Researcher: A single phenylalanine, the only one in the target sequence, lies in a strand at the site this antibody Fv addresses. The target is an A/G-specific adenine glycosylase from Actinomycetes, possibly just one domain of it.

The target sequence is: MRGLLLAVLRDAPGPVPHQRLDQVWHDDVQRARALAGLVTDGLVEPVGEESFRLAGDGPPVPLPRP

The starting Fv is: VH: QVQLQESGPGLVKPSETLSLTCTVSGGSKYIEVYVWGWIRQPPGKGLEWIGSIGHGGRTNYNPSLKSRVTISVDTSKNQFSLKMNSMTAADTAVYYCARGRIYRSSRRRGGYEYSFDYWGQGTLVTVSS VL: QSALTQPPSVSGAPGQRVAISCTGSSANIGAGNYVHWYQQLPRTAPKLLIYGNSYRVSGVPDRFSGSQSGTSASLVITGLQPEDEADYFCQSFDSSLNAAVFGTGTKVTVL

This is the structural model for those sequences.
């Protein structure tokens, strides 16, 4: 599961909207848990409220204002 | 747009337990990608981090408060809660809930840091007879 | 527990420059952990202003800038405006305590 999410993020030219990630796997709970694990491990980072990207070793991505 | 709102009693008697709830609305589908924290501010004073809860229900507490603090989450209700035992007058403060955005720790393997990018409006809790 | 040290207050006239120091230790800022900055306007909740030492939250004016060196960090406000009058807090992570730590806070007064 983590591999499927990483593959989509790795192949994308920029931040991936959650709608694309939602299609990777049918079990919402398993997918959300895997994505949260990738973020906690520092491999993935949220961009804005609804998108994700691979994390780098550099500074964090700017957050949008509310 | 993400919104956080604290709820709970504004008055607590000495030695009793504070119980606060933070309700998260308008936000991301993937709430477990964030850390959820409680921070307090005594009147006219600075900010003190109480503790946070993250992925897998993992908690992290201010060592000076750890013995009397419990933070929990109910993902079905998009809520997280603070319980603090043995309240005293020194615990009188505005209590904030906040969302933490995670950054990989540059120092510790497997560790992480966070900033608090969205805050509730705060709720004043007074400890008085 | 341990806090990051900030001056209690700084002041400046409109248009001037003020700087707010945030002094930590080898266990937090000196460990290479990020510094974040919050603005707290009167009677409001804190608002994230700068994250990751130097990155402005979207919508924050470029007159706000952050930097980090050694065990310390700095928030600089240039072109000071009346609406900048607020309390400012730094925040980092203390690796020895495994804890988020806030600075002591600085009141900025616009003269």
């Amino acid at each position: 599961m983590r591999g499927l999410l990483l593959a989509v993020l790795r192949d994308a030219p920029g931040p991936v909207p959650h709608q694309r990630l939602d299609q990777v796997w049918h079990d919402d709970v398993q997918r959300a848990r895997a994505l949260a694990g990738l973020v906690t491990d520092g491999l993935v980072e949220p961009v804005g409220e609804e998108s994700f990207r691979l994390a780098g070793d550099g500074p964090p991505v700017p957050l949008p204002r509310p | 747009q993400v919104q956080l709102q604290e709820s709970g009693p504004g008055l607590v008697k000495p030695s009793e337990t504070l119980s606060l709830t933070c309700t998260v609305s308008g936000g991301s589908k993937y709430i477990e990608v964030y850390v959820w924290g409680w921070i307090r501010q005594p009147p006219g004073k600075g900010l003190e981090w109480i503790g946070s809860i993250g992925h897998g229900g993992r908690t992290n507490y201010n060592p000076s408060l750890k013995s009397r603090v419990t933070i929990s989450v109910d993902t079905s209700k998009n809520q997280f809660s603070l319980k603090m035992n043995s309240m005293t007058a020194a615990d009188t403060a505005v209590y904030y809930c906040a969302r933490g955005r995670i950054y990989r720790s540059s120092r510790r393997r497997g560790g992480y840091e966070y900033s608090f990018d969205y805050w509730g409006q705060g709720t004043l809790v007074t400890v008085s007879s | 527990q341990s806090a990051l040290t900030q001056p209690p207050s700084v002041s400046g006239a409109p248009g001037q420059r003020v700087a707010i120091s945030c002094t930590g230790s080898s266990a937090n800022i000196g460990a290479g952990n990020y510094v974040h900055w919050y603005q707290q306007l009167p009677r409001t909740a804190p608002k994230l202003l700068i994250y990751g030492n130097s990155y402005r939250v979207s919508g924050v004016p470029d007159r706000f800038s952050g930097s980090q060196s050694g065990t310390s960090a700095s928030l600089v406000i240039t072109g000071l405006q009346p609406e900048d009058e607020a309390d400012y807090f730094c925040q980092s992570f203390d690796s020895s305590l495994n804890a988020a730590v806030f600075g002591t806070g600085t009141k900025v007064t616009v003269l």

Modeller: Every structure and binding outcome here is predicted, and none is measured. H: and L: mark the heavy and light chains, each numbered sequentially, and residues without a prefix are the target's. That phenylalanine, Phe52, forms a nonpolar patch with Leu35 and Val39. The site also includes acidic Glu49 and a proline-rich tail. Each round is compared with the parent sequence, the best design so far.

Researcher: Does H: tyrosine 103 to glutamine, in CDR-H3, make this a weaker binder?

Modeller: Not weaker, just equivalent in the prediction. The tyrosine rests against Pro60, whereas glutamine only grazes it, so that ring contact seems dispensable. The parent sequence stays.

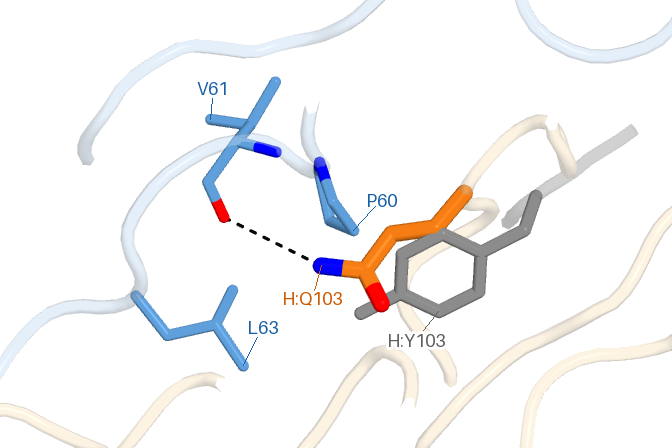
H: tyrosine 103 to glutamine near Pro60, Val61 and Leu63, with the old side chain gray, the new one orange and target residues blue. Each close-up shows one of several predicted models, with close polar atoms joined by dashes; the text goes by what most predictions agree on, which may be fewer bonds.

Researcher: True or false: H: tyrosine 30 to arginine with L: serine 58 to arginine weakens binding.

Modeller: True, it is predicted to weaken. H:Tyr30, in CDR-H1, nestles among His18, Ala32, Leu35 and Phe52 and hydrogen-bonds to Asp22 and Arg31. L:Ser58, in CDR-L2, lies against Arg65. The variant has no reliable placement, but each new arginine could meet a like charge.

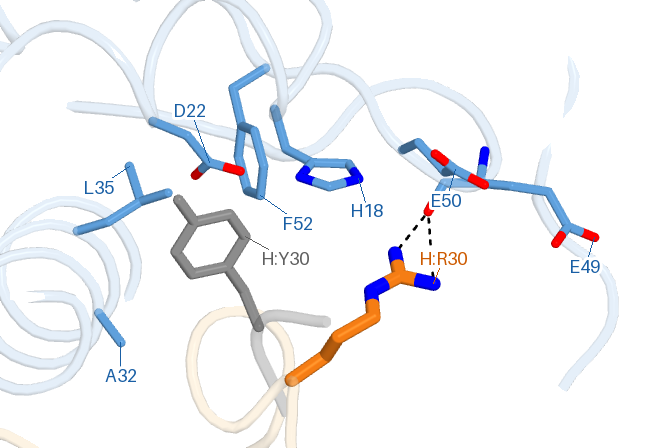
H: tyrosine 30 to arginine near His18, Asp22, Leu35 and Phe52.

Researcher: If the parent sequence acquires H: tyrosine 30 to asparagine and H: aspartate 117 to serine, which way does binding move?

Modeller: Sharply downward, the prediction says, with the docking left uncertain. Asparagine is probably too small and polar to replace the ring. H:Asp117, in CDR-H3, only brushes Leu63, but its loss may matter too.

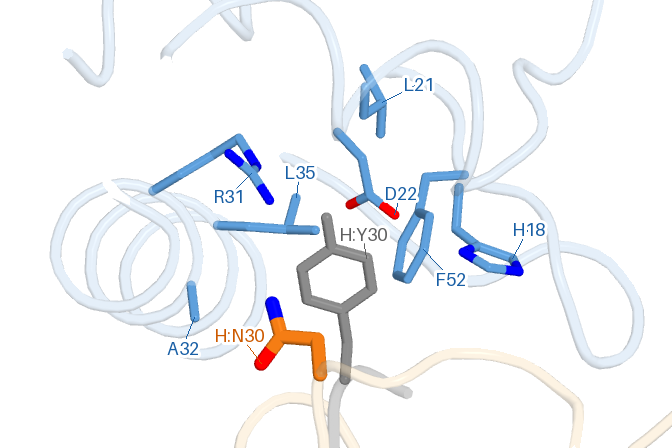
H: tyrosine 30 to asparagine near Asp22, Arg31, Leu35 and Phe52.

Researcher: Might H: arginine 58 to tyrosine with L: serine 58 to aspartate give a weaker binder?

Modeller: Yes, a weaker one is predicted. H:Arg58, in CDR-H2, hardly reaches Thr40. An aspartate beside Arg65 looks attractive on paper, but the complex is too uncertain to show a salt bridge or explain the decline.

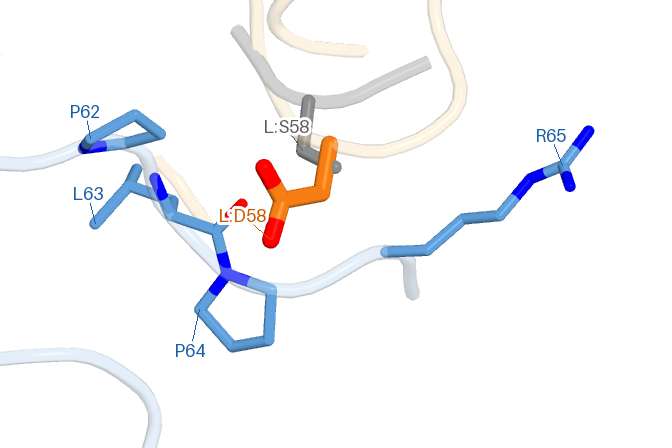
L: serine 58 to aspartate near Leu63, Pro64 and Arg65.

Researcher: True or false: H: tyrosine 30 to histidine with L: tyrosine 34 to tryptophan weakens binding.

Modeller: False; computed binding barely shifts, and the parent sequence stands. Histidine keeps His18, Leu35 and Phe52 but gives up Ala32 and the hydrogen bonds, suggesting that a flat ring is the main need. The CDR-L1 tryptophan loses the tyrosine's contact with Pro60. H:Lys29 also escapes the like charge of Arg31, which may compensate.

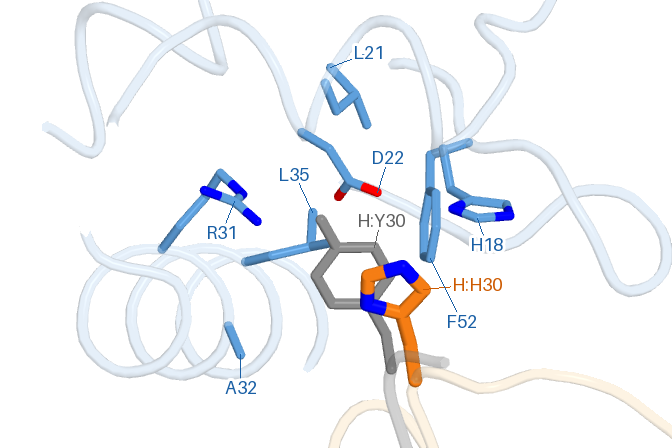
H: tyrosine 30 to histidine near His18, Leu35 and Phe52.

Researcher: Suppose we take H: arginine 99 to leucine. Where does binding go?

Modeller: Far downward, most likely. This CDR-H3 arginine forms a salt bridge with Glu49, which leucine cannot do, and the variant finds no dependable binding mode. Since the mutation comes alone, the arginine itself appears important, probably for that charge pairing.

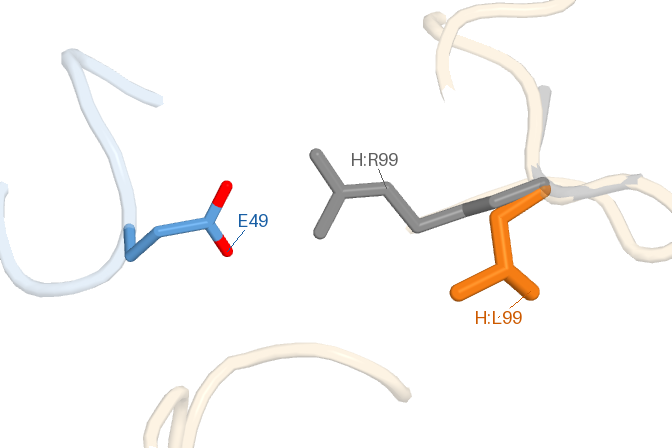
H: arginine 99 to leucine near Glu49, with the variant laid onto the earlier design's pose.

Researcher: Is the binder weaker with H: glycine 27 to lysine and L: tyrosine 55 to methionine?

Modeller: No, it is modelled as equivalent, so neither is kept. The CDR-H1 lysine just reaches Glu50, where glycine had no stable contact. In CDR-L2, methionine trades the ring's hold on Pro59 for light touches on Pro60, Val61 and Pro62. H:His55 gains Thr40 while H:Arg104 loses its salt bridge with Asp57, so the shifts may cancel.

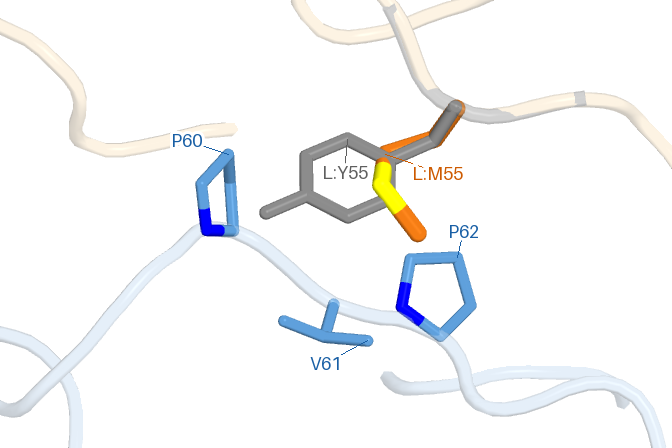
L: tyrosine 55 to methionine near Pro60, Val61 and Pro62, with the old binder laid onto the new pose.

Researcher: True or false: H: glutamate 32 to tryptophan with H: tyrosine 103 to phenylalanine weakens binding.

Modeller: False, it is predicted to strengthen, and both join the parent sequence. Phenylalanine covers Pro59 as well as Pro60. The CDR-H1 glutamate skimmed Arg33 and Ala36, and tryptophan skims only Ala36. H:Lys29 gains a salt bridge with Asp28, while H:Tyr112 leaves Thr40. Neither mutation can be credited separately.

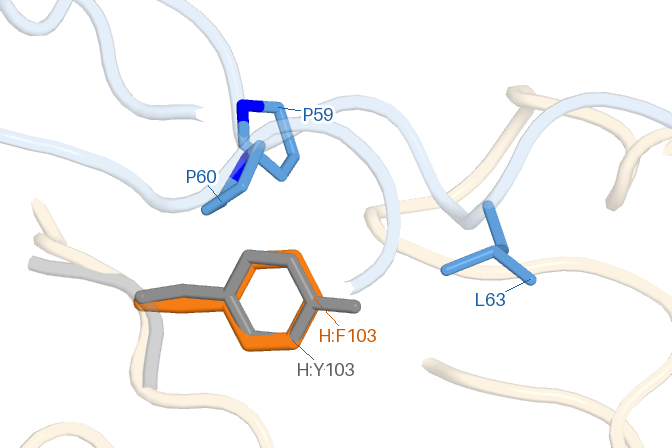
H: tyrosine 103 to phenylalanine near Pro59, Pro60 and Leu63.

Researcher: What direction would binding take with H: arginine 99 to tyrosine and L: tyrosine 34 to phenylalanine?

Modeller: Steeply downward, by the prediction, with no trustworthy placement. L:Tyr34 lies against Pro59 in this parent sequence, and its replacement keeps a ring. The likelier cause is losing the positive charge opposite Glu49, as with leucine earlier.

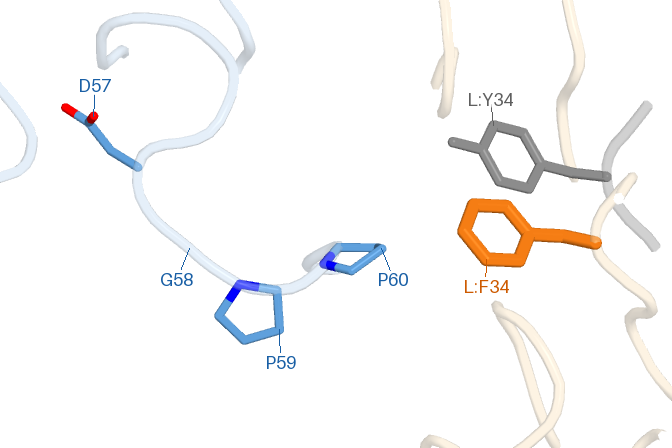
L: tyrosine 34 to phenylalanine near Pro59 and Pro60.

Researcher: Can you tell me whether H: tyrosine 118 to asparagine with L: valine 57 to aspartate weakens the binder?

Modeller: Yes, expected binding is weaker. H:Tyr118, at the end of CDR-H3, leans on Glu49 and hydrogen-bonds to it, and asparagine may be too short for that. L:Val57, in CDR-L2, has no lasting target contact. The variant's docking is unresolved, so either could be responsible.

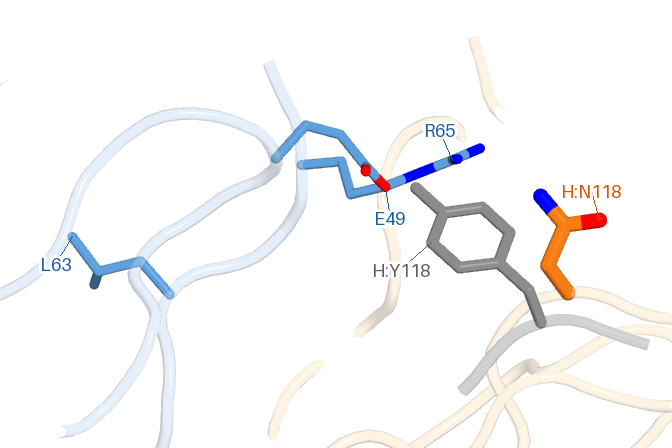
H: tyrosine 118 to asparagine near Glu49, Leu63 and Arg65.

Researcher: True or false: H: aspartate 117 to glutamate weakens binding.

Modeller: False, predicted binding becomes much stronger, and the parent sequence adopts it. Aspartate has no steady contact here, while glutamate, one methylene longer, just reaches Leu63. Meanwhile H:Lys29 loses Asp28, H:Val33 loses Ala36, and H:Tyr118 loses its hydrogen bond to Glu49. The contacts hardly explain so large a gain, though the extra length may help seat the loop.

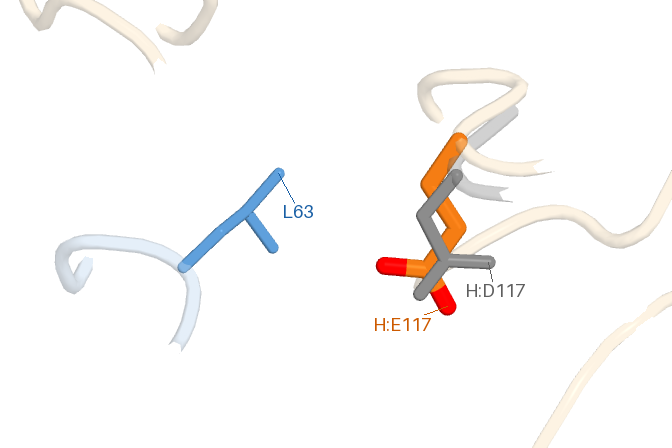
H: aspartate 117 to glutamate near Leu63.

Researcher: If the parent sequence acquires H: tyrosine 114 to phenylalanine, where does binding move?

Modeller: Probably nowhere; the prediction stays flat and tyrosine remains. Neither ring engages the target from this CDR-H3 position, so the hydroxyl seems to matter little.

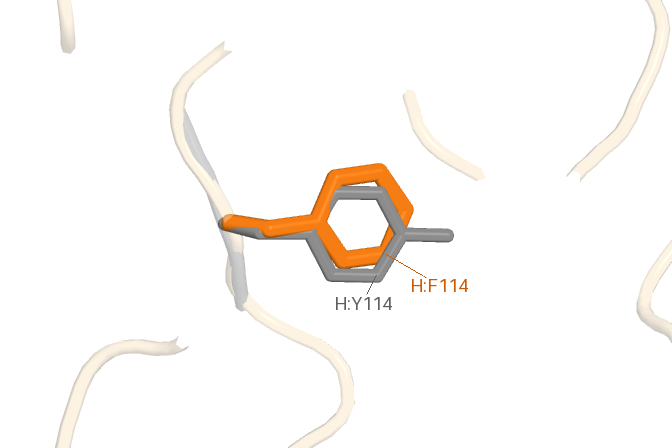
H: tyrosine 114 to phenylalanine, with no target residue close enough to draw.

Researcher: Do H: isoleucine 31 to phenylalanine and H: phenylalanine 103 to tyrosine make a weaker binder?

Modeller: Not weaker; stronger, in fact, as modelled, and both are carried forward. Either ring at H:103 sits against Pro60, and neither residue at H:31 holds the target, so the contacts offer no explanation. H:Phe31 might shape CDR-H1, but its effect is not isolated.

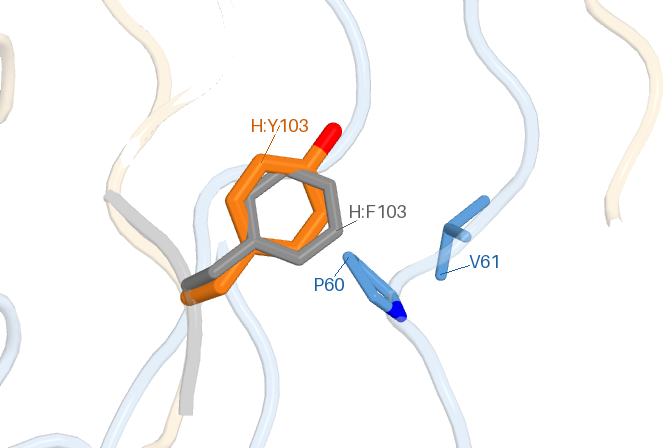
H: phenylalanine 103 to tyrosine near Pro60 and Val61.

Researcher: True or false: H: tyrosine 34 to arginine with H: arginine 104 to histidine weakens binding.

Modeller: True, it is computed to become far weaker. H:Arg34, in CDR-H1, keeps the tyrosine's contact with Pro46 and adds a hydrogen bond to the Gly48 backbone. H:His104, in CDR-H3, keeps the backbone bond to Gly42, adds one to Thr40, and presses against Asp41 and Gly42. Yet H:Ser28 loses its backbone bond to Glu49, H:Lys29 leaves His18, and H:Arg101 no longer nestles against Pro46. The local gains may come at the cost of the wider fit.

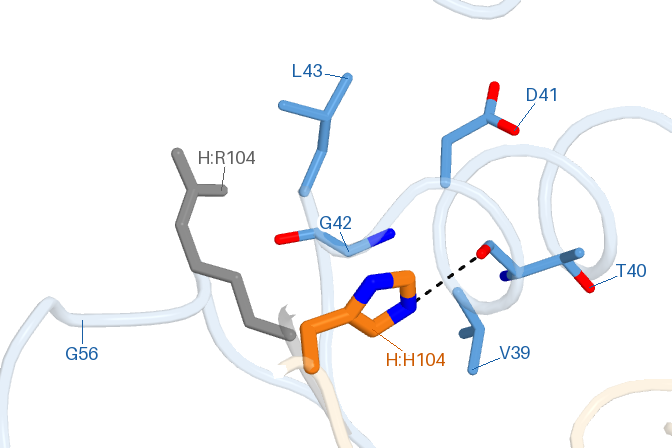
H: arginine 104 to histidine near Thr40, Asp41 and Gly42.

Researcher: Imagine H: valine 33 to leucine with L: serine 58 to tyrosine. Which way does binding go?

Modeller: A long way down, most likely. In CDR-H1, leucine meets Leu35, Val39 and Phe52 just as valine does. L:Tyr58 lies against Pro64 but lacks the serine's backbone-to-backbone hydrogen bond with Leu63. H:Tyr30 also loses its bond to Arg31, and H:His55 leaves Gly37. Extra bulk at either position may push the binder out of register.

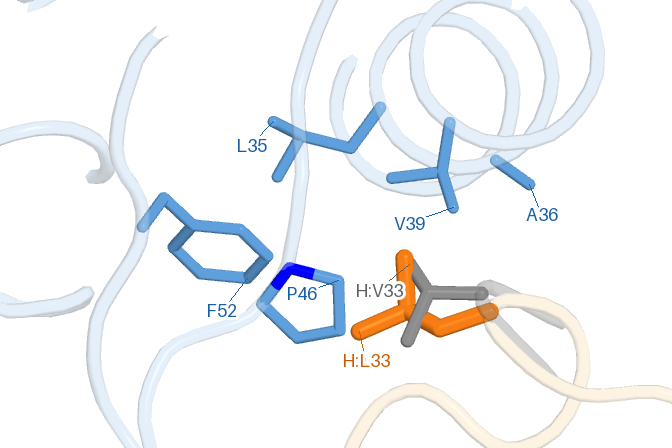
H: valine 33 to leucine near Leu35, Val39 and Phe52.

Researcher: On the present parent sequence, does H: tyrosine 114 to phenylalanine give a weaker binder?

Modeller: Not weaker, just equivalent again in the prediction. Both rings still make no steady contact with the target, and the tyrosine stays.

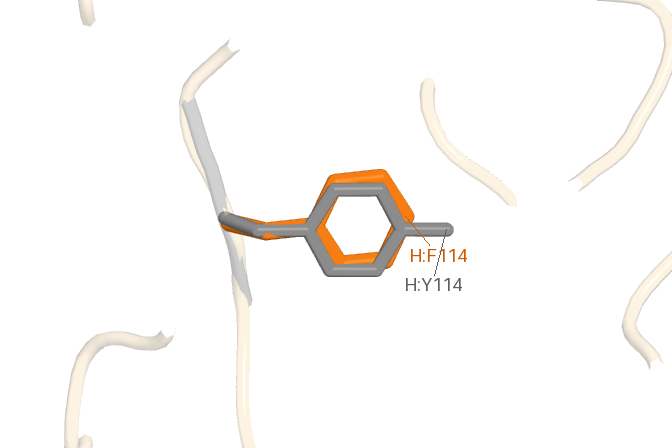
H: tyrosine 114 to phenylalanine, with no target residue within drawing range.

Researcher: True or false: H: phenylalanine 31 to tryptophan with H: glutamate 117 to aspartate weakens binding.

Modeller: True, predicted binding is much weaker. Glutamate now sits firmly against Leu63, which aspartate only grazes, and neither ring at H:31 engages the target. L:Tyr34 gains Pro60, but H:Ser28 loses its bond to Glu49. The drop mirrors the earlier gain from glutamate alone, although tryptophan may contribute.

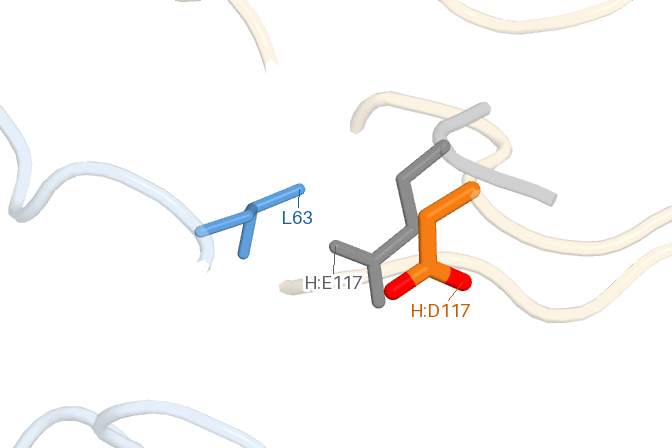
H: glutamate 117 to aspartate near Leu63.

Researcher: Were the parent sequence to acquire H: serine 28 to threonine and L: tyrosine 55 to phenylalanine, where would binding move?

Modeller: Probably nowhere; it is modelled as flat, and neither is adopted. Threonine preserves the CDR-H1 backbone bond to Glu49, and phenylalanine still covers Pro59, so these conservative swaps seem tolerated even though H:Lys29 slips off His18.

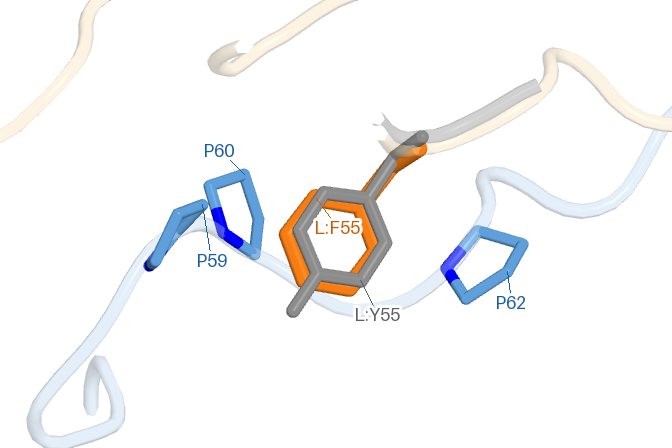
L: tyrosine 55 to phenylalanine near Pro59, Pro60 and Pro62.

Researcher: Which design comes out best overall?

Modeller: The one with H: isoleucine 31 to phenylalanine, H: glutamate 32 to tryptophan and H: aspartate 117 to glutamate, with H:103 back at tyrosine. It is predicted to bind far more strongly than the start, through a confidently modelled interface.

Its sequence is: VH: QVQLQESGPGLVKPSETLSLTCTVSGGSKYFWVYVWGWIRQPPGKGLEWIGSIGHGGRTNYNPSLKSRVTISVDTSKNQFSLKMNSMTAADTAVYYCARGRIYRSSRRRGGYEYSFEYWGQGTLVTVSS VL: QSALTQPPSVSGAPGQRVAISCTGSSANIGAGNYVHWYQQLPRTAPKLLIYGNSYRVSGVPDRFSGSQSGTSASLVITGLQPEDEADYFCQSFDSSLNAAVFGTGTKVTVL

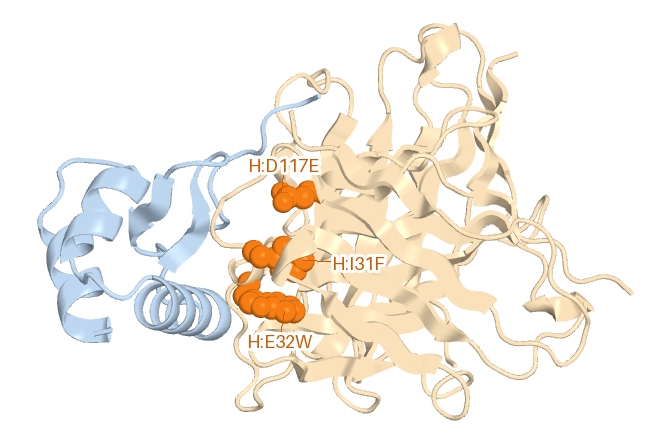
The whole final complex, with the target pale blue, the binder pale orange and side chains that differ from the start as orange spheres.

Researcher: So what does this target want from a binder?

Modeller: The predictions favor arginine at H:99 opposite Glu49 and glutamate at H:117 beside Leu63, the preferences best supported by single mutations. Over Leu35 and Phe52 they favor a flat ring at H:30 and a compact valine at H:33. H:Phe31 and H:Trp32 belong to improved designs, though their separate roles are unproven.

Along the tail, L:Tyr51, L:Tyr55 and H:Tyr103 lie against prolines, with the latter two tolerating substitution, and small L:Ser58 bonds to the Leu63 backbone. The predictions argue against removing the charge at H:99 or shortening H:117. With less certainty, because the mutations come in pairs, they also disfavor arginine or asparagine at H:30, extra bulk at H:33, bulk or charge at L:58, and the replacements tried for H:Tyr34, H:Arg104 and H:Tyr118.